# Mutations in a minibinder against a bacterial DUF1795 domain-containing protein

Target, a bacterial DUF1795 domain-containing protein: MSKSYEGDGLQFQYPTSWTLEREENENGWGITIQSPGTAFVLIVCDQDMPDSEELADATLQALKNDYPGLEFDPVIEDLCGQPSVGHNIQFFSLDLGNSCKTRCVYSQEGTILILSQVSDLEIEKYGPAMQALSSSLKIDDE

Starting binder: SGFLIFILRNLFYQLLRRIDGIESVEDIEEAAKENEELSKYVDYFRENDPEALSKGLRFVRSARER

Here is the predicted structure of the unmutated complex.
Amino acid sequence: MSKSYEGDGLQFQYPTSWTLEREENENGWGITIQSPGTAFVLIVCDQDMPDSEELADATLQALKNDYPGLEFDPVIEDLCGQPSVGHNIQFFSLDLGNSCKTRCVYSQEGTILILSQVSDLEIEKYGPAMQALSSSLKIDDE
Amino acid sequence: SGFLIFILRNLFYQLLRRIDGIESVEDIEEAAKENEELSKYVDYFRENDPEALSKGLRFVRSARER
């Protein structure tokens, strides 16, 4: 069972059992879509309009500062009907492995970061839902 | 940067859920004494978002009710 979000120039679908919370700050907004476990999807709009590669790289460096042993692979793929750039990242937190995927795309409101994270213990349970959310994501052109 | 705080808060919240016995902000601070990963988040948020610790406590309590 899924439900739709429409707002902020975005559309996507997420499971009815997950919760959605939106916050704003001076530089834009963030939407967190939280599973019943620890898996989550974060969608952030940076209204200063950094380049997609710049935002992706800044995100990677911030994670490296906290998790210096992380592993990553750069990724370029289509998302929301446009090219996206980002990384597939693996890191350990309290001895538990986590997969973190970052993808950055442009929007008229700001540069969008989509970050999804799931632990090795939960990836089979929540991974498909996170992928389905990403596949349903649409960004308004105007 | 302002967008990084959204990322770090979410990572912090998931970390807190994995630590037993968190009932108060003081419990978070006590746990941080024995956990370097947690200590980094606590130090960061004291300087950059003091409300993050109390929000984290509410997040953990809310997750338990589900």

All structures and binding effects described here are predicted by computation rather than measured.

## Isoleucine in place of Leu11

Isoleucine in place of the binder's Leu11 leaves computed binding about the same. Leucine rests against target Phe40 from helix 1, whereas isoleucine only grazes it and its neighbours, suggesting that this packing is dispensable. The starting design remains the running best.

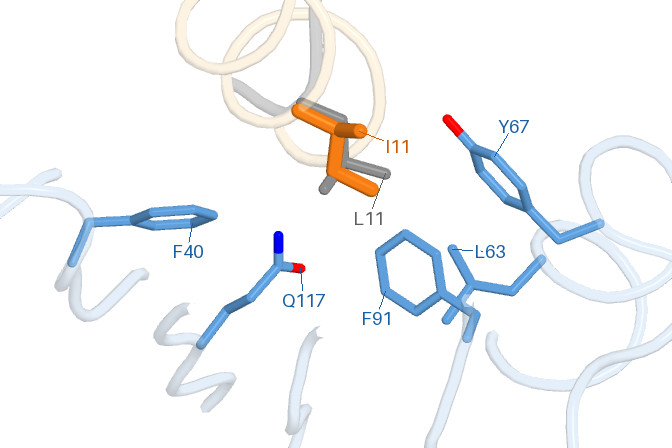
Isoleucine (orange) in place of binder Leu11 (gray), with target Phe40, Leu63, Tyr67, Phe91 and Gln117 (blue). These views use one predicted model apiece and draw its polar contacts as dashes; the text follows the consensus of the predictions, so the two can differ.

## Glutamine in place of Lys55, threonine in place of Arg66

With glutamine in place of Lys55 and threonine in place of Arg66, the binder ranks about the same, and neither is kept. A salt bridge from helix 4 to target Glu23 disappears at no apparent cost. The terminal residue hardly reaches the target in either form.

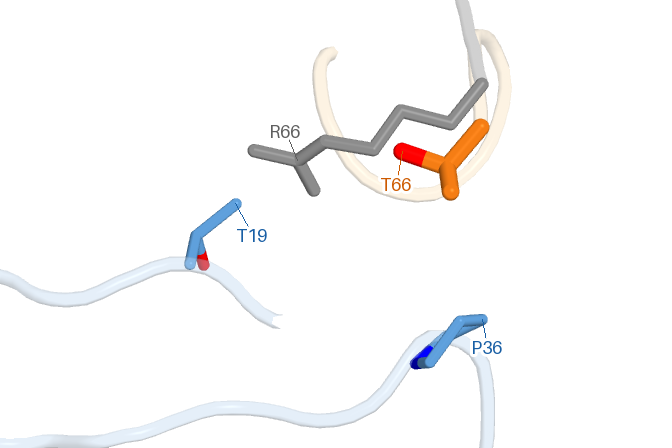
Threonine in place of binder Arg66, with target Thr19 and Pro36.

## Glycine in place of Asn10, isoleucine in place of Lys40

Glycine in place of binder Asn10, together with isoleucine in place of Lys40, is predicted to diminish binding. Asn10 hydrogen-bonds to target Thr32 and lies against Phe40, contacts that glycine largely loses. Position 40 only brushes target Asp66 either way, so glycine, which also tends to destabilize helices, is the likelier cause, though it is not tested alone.

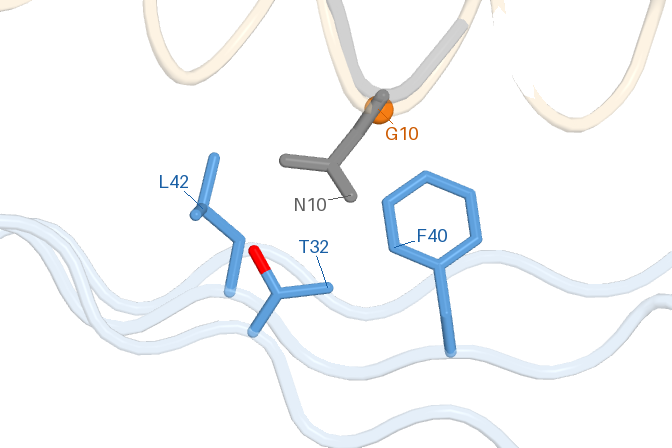
Glycine in place of binder Asn10, with target Thr32, Phe40 and Leu42.

## Threonine in place of Glu37, methionine in place of Lys55

Computed binding goes down with threonine in place of binder Glu37 and methionine in place of Lys55. From helix 3, Glu37 hydrogen-bonds to target Tyr67, Ser93 and the Leu94 backbone; the shorter threonine bonds to the Asp66 backbone instead. Methionine gives up the salt bridge to target Glu23, but that loss is tolerated in the earlier glutamine mutant, which points to the Glu37 network.

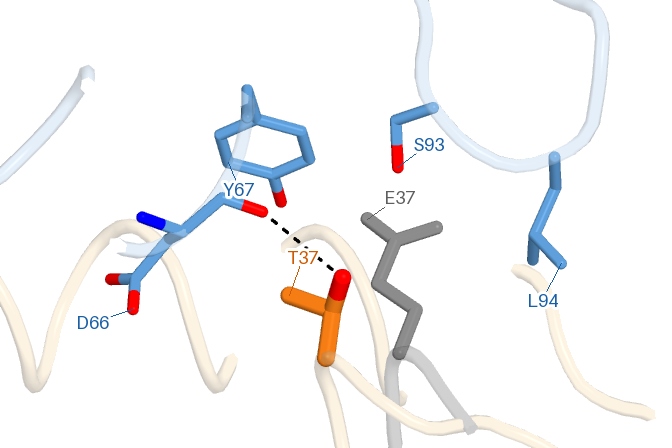
Threonine in place of binder Glu37, with target Asp66, Tyr67, Ser93 and Leu94.

## Tryptophan in place of Asn35

Tryptophan in place of Asn35, in a binder loop, is expected to hurt binding. Its ring settles against target Leu94, which asparagine scarcely meets. The added contact does not explain the decline.

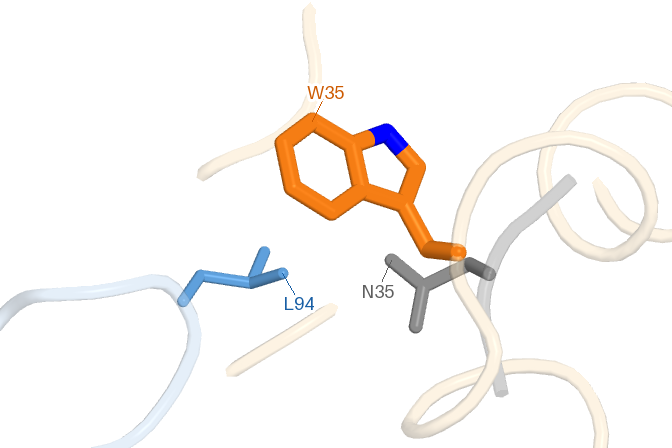
Tryptophan in place of binder Asn35, with target Leu94.

## Tyrosines in place of Arg17 and Phe59

The mutant with tyrosines in place of Arg17 and Phe59 ranks worse. In helix 1, arginine's hydrogen bonds to the target backbone at Pro36 and Gly37 give way to packing against Thr38. In helix 4, Tyr59 stays against target Gln34 and adds a hydrogen bond. The lost bonds may outweigh this gain, but the two effects cannot be separated.

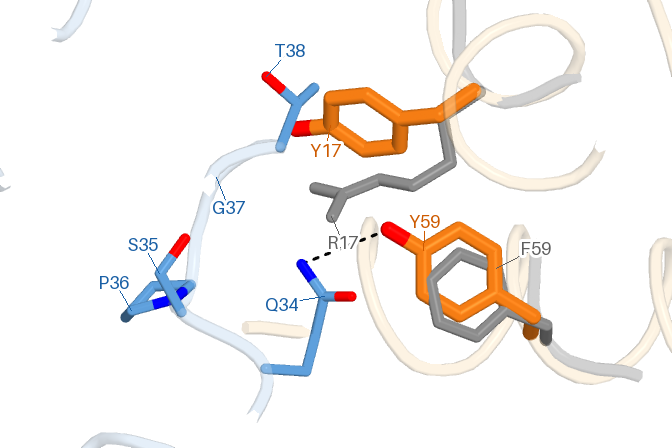
Tyrosines in place of binder Arg17 and Phe59, with target Gln34 through Thr38.

## Glycine in place of Arg17

The modelled interaction gets weaker with glycine in place of binder Arg17. The position loses all stable contact with the target, and a new bond from binder Arg66 to the target's Pro36 backbone apparently fails to compensate.

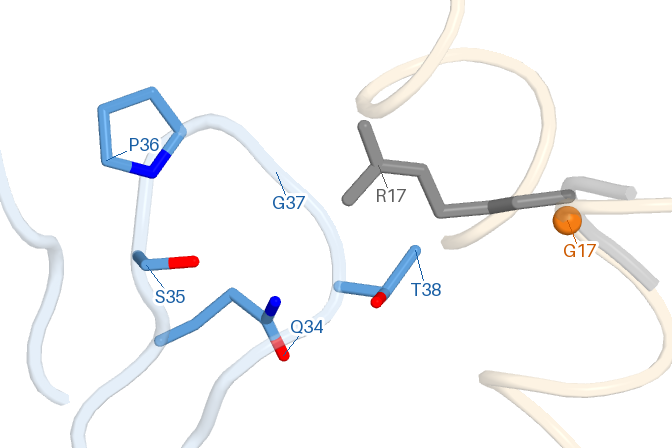
Glycine in place of binder Arg17, with target Gln34 through Thr38.

## Histidine in place of Arg17

Histidine in place of binder Arg17 is predicted to diminish binding. It keeps the backbone bond to target Gly37 and leans on Thr38, but misses Pro36. All three replacements suggest that this target loop prefers arginine's long reach and multiple hydrogen-bond donors.

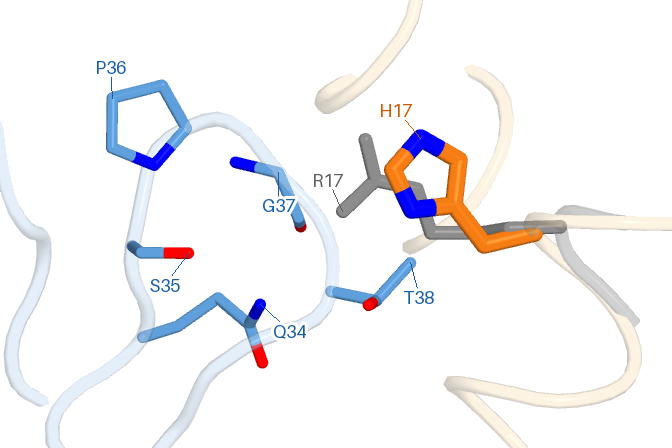
Histidine in place of binder Arg17, with target Gln34 through Thr38.

## Tyrosine in place of Leu15

With tyrosine in place of binder Leu15, computed binding goes down sharply. Both side chains meet target Leu94, but at the start of helix 1, Gly2 loses its hydrogen bond to target Asn25, and binder Phe6 parts from target Asn25 and Trp29. The larger ring may shift the whole helix.

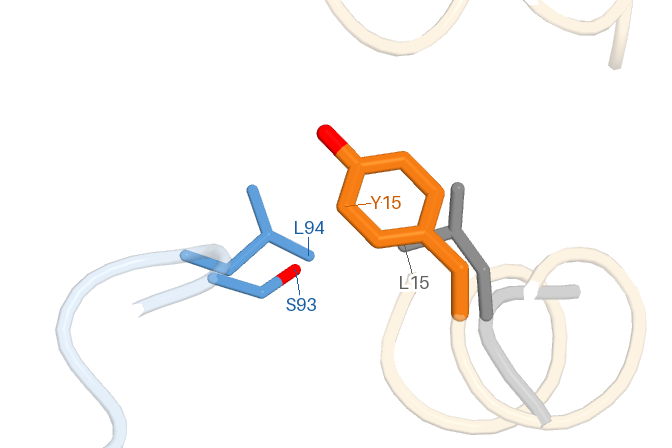
Tyrosine in place of binder Leu15, with target Ser93 and Leu94.

## Lysine in place of Leu8

Lysine in place of binder Leu8 is predicted to boost binding. Leucine in helix 1 only skims target Asp66, whereas lysine forms a salt bridge with it, plausibly giving the acidic side chain a more suitable partner. This mutant becomes the running best.

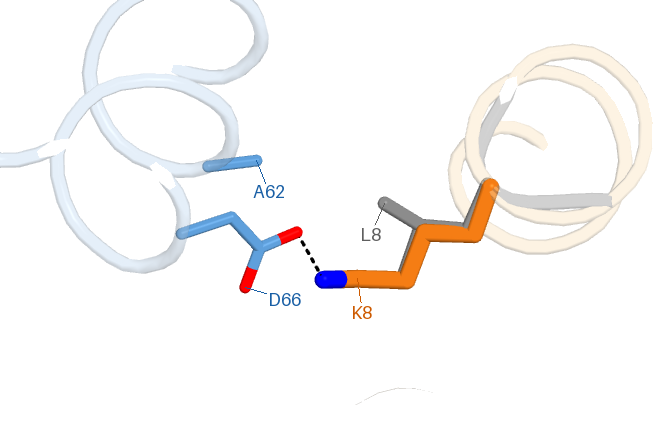
Lysine in place of binder Leu8, with target Ala62 and Asp66.

## Tryptophan in place of Phe59

Tryptophan in place of binder Phe59 ranks worse than the running best, which now carries Lys8. The larger ring extends its packing from target Gln34 to Glu21 and Thr32, while binder Arg18 loses its bond to the target's Leu94 backbone. Accommodating the bulk may disturb contacts elsewhere.

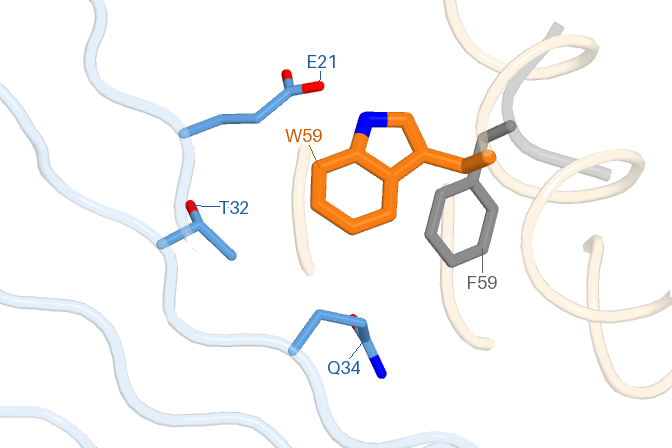
Tryptophan in place of binder Phe59, with target Glu21, Thr32 and Gln34.

## Isoleucine in place of Leu11, glutamine in place of Ala63

The modelled interaction gets stronger with isoleucine in place of binder Leu11 and glutamine in place of Ala63. Alanine makes no lasting contact, but glutamine reaches from helix 4 to hydrogen-bond with the target backbone at Ser35 and Gly37. Binder Arg66 also gains a backbone bond to target Ser17 and rests against Pro36.

Isoleucine again loosens contact with target Phe40. Because it is neutral alone in the starting design, Gln63 probably supplies the gain. Both mutations join Lys8 in the running best.

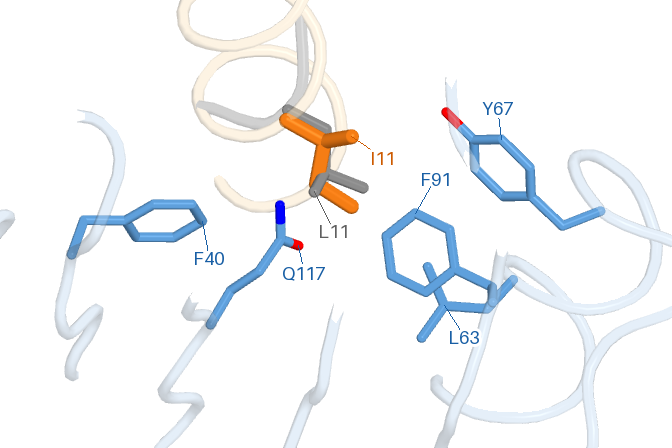
Isoleucine in place of binder Leu11, with target Phe40, Leu63, Tyr67, Phe91 and Gln117.

## Arginine in place of Phe3

Arginine in place of binder Phe3 makes little difference to predicted binding and is not kept. Near the start of helix 1, it retains contact with target Leu55 and trades packing against Ala58 for a salt bridge to Asp46. The gain and loss may cancel.

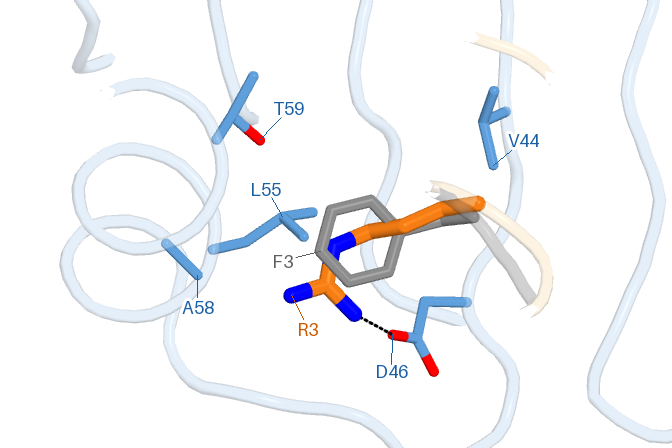
Arginine in place of binder Phe3, with target Val44, Asp46, Leu55, Ala58 and Thr59.

## Asparagine in place of Gln14

Computed binding holds steady with asparagine in place of binder Gln14. The shorter amide in helix 1 still hydrogen-bonds to target Gln34 and meets Thr38, so the lost packing against Phe40 seems to matter little. The running best keeps glutamine.

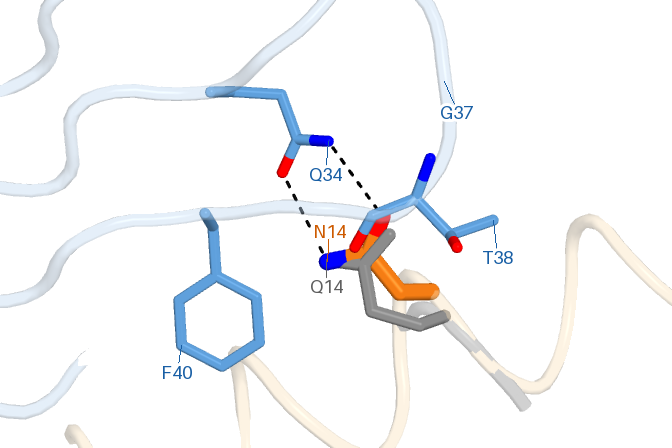
Asparagine in place of binder Gln14, with target Gln34, Gly37, Thr38 and Phe40.

## Asparagine in place of Lys55

The mutant with asparagine in place of Lys55 ranks about level with the running best and is set aside. In this background, lysine only grazes target Glu23, so there is apparently little to lose when asparagine falls out of contact.

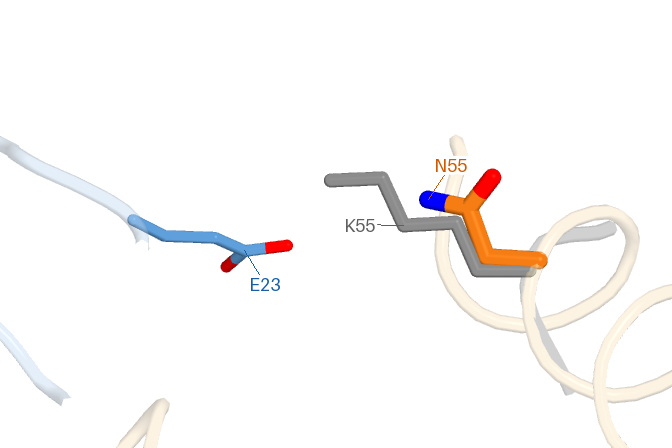
Asparagine in place of binder Lys55, with target Glu23.

## Leucine in place of Phe3

Leucine in place of binder Phe3 is expected neither to help nor to hurt. Its packing moves from target Leu55 and Ala58 to Val44 and Asp46, suggesting that this site offers several comparable arrangements. Phenylalanine stays.

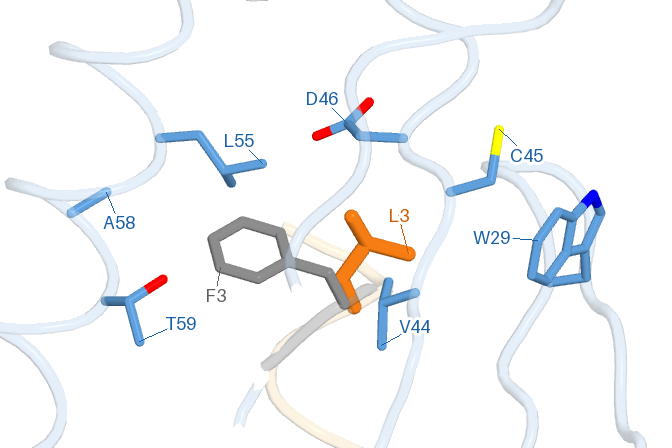
Leucine in place of binder Phe3, with target residues including Val44, Asp46, Leu55 and Ala58.

## Glutamine in place of Phe59

With glutamine in place of binder Phe59, the modelled interaction gets weaker. A hydrogen bond to target Glu21 replaces packing against Gln34, and binder Arg66 loses its contacts with target Ser17 and Pro36. Taken with the tyrosine and tryptophan mutants, this suggests that a nonpolar ring of moderate size seats helix 4 best.

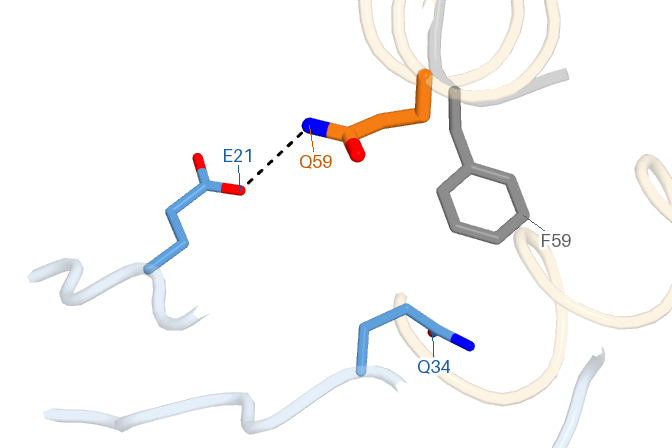
Glutamine in place of binder Phe59, with target Glu21 and Gln34.

## The final design and what the predictions favor

The overall best design carries lysine in place of Leu8, isoleucine in place of Leu11 and glutamine in place of Ala63. It ranks far better than the start, and its interface is predicted with confidence.

Final binder: SGFLIFIKRNIFYQLLRRIDGIESVEDIEEAAKENEELSKYVDYFRENDPEALSKGLRFVRSQRER

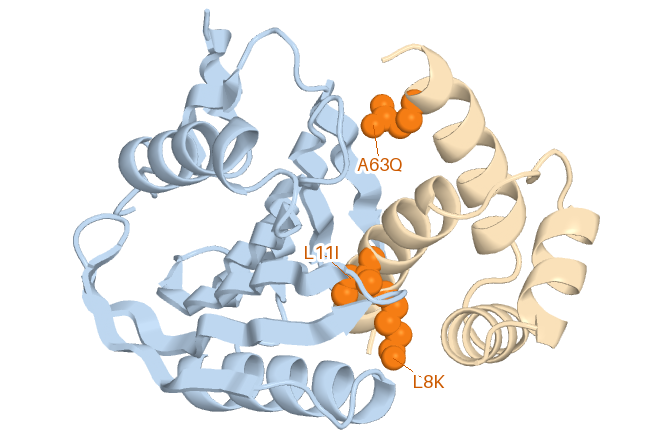
The final complex, with the target pale blue, the binder pale orange and the mutated side chains as orange spheres.

The predictions favor a binder anchored by helix 1. Its Phe6 lies against target Trp29, Leu42 and Val44, and its Ile7 against target Leu42, Leu113 and Leu115, although neither hydrophobic position is varied here.

Around this core, they favor well-matched polar side chains: lysine at position 8 for target Asp66, asparagine at 10 for target Thr32, an amide at 14 for target Gln34, and glutamate at 37 for target Tyr67 and Ser93. The target backbone from Ser35 to Gly37 appears to suit long hydrogen-bond donors, namely binder Arg17 and Gln63. Support for positions 10, 37 and 63 comes from double mutants and is less certain.

Binder positions 3, 11 and 55 each accept alternatives. The predictions disfavor tyrosine at 15 most strongly, and also tryptophan at 35 or 59, glutamine at 59 and the loss of Arg17. Leucine at 15 and phenylalanine at 59 remain the preferred packing residues, since extra bulk can add contacts while weakening computed binding.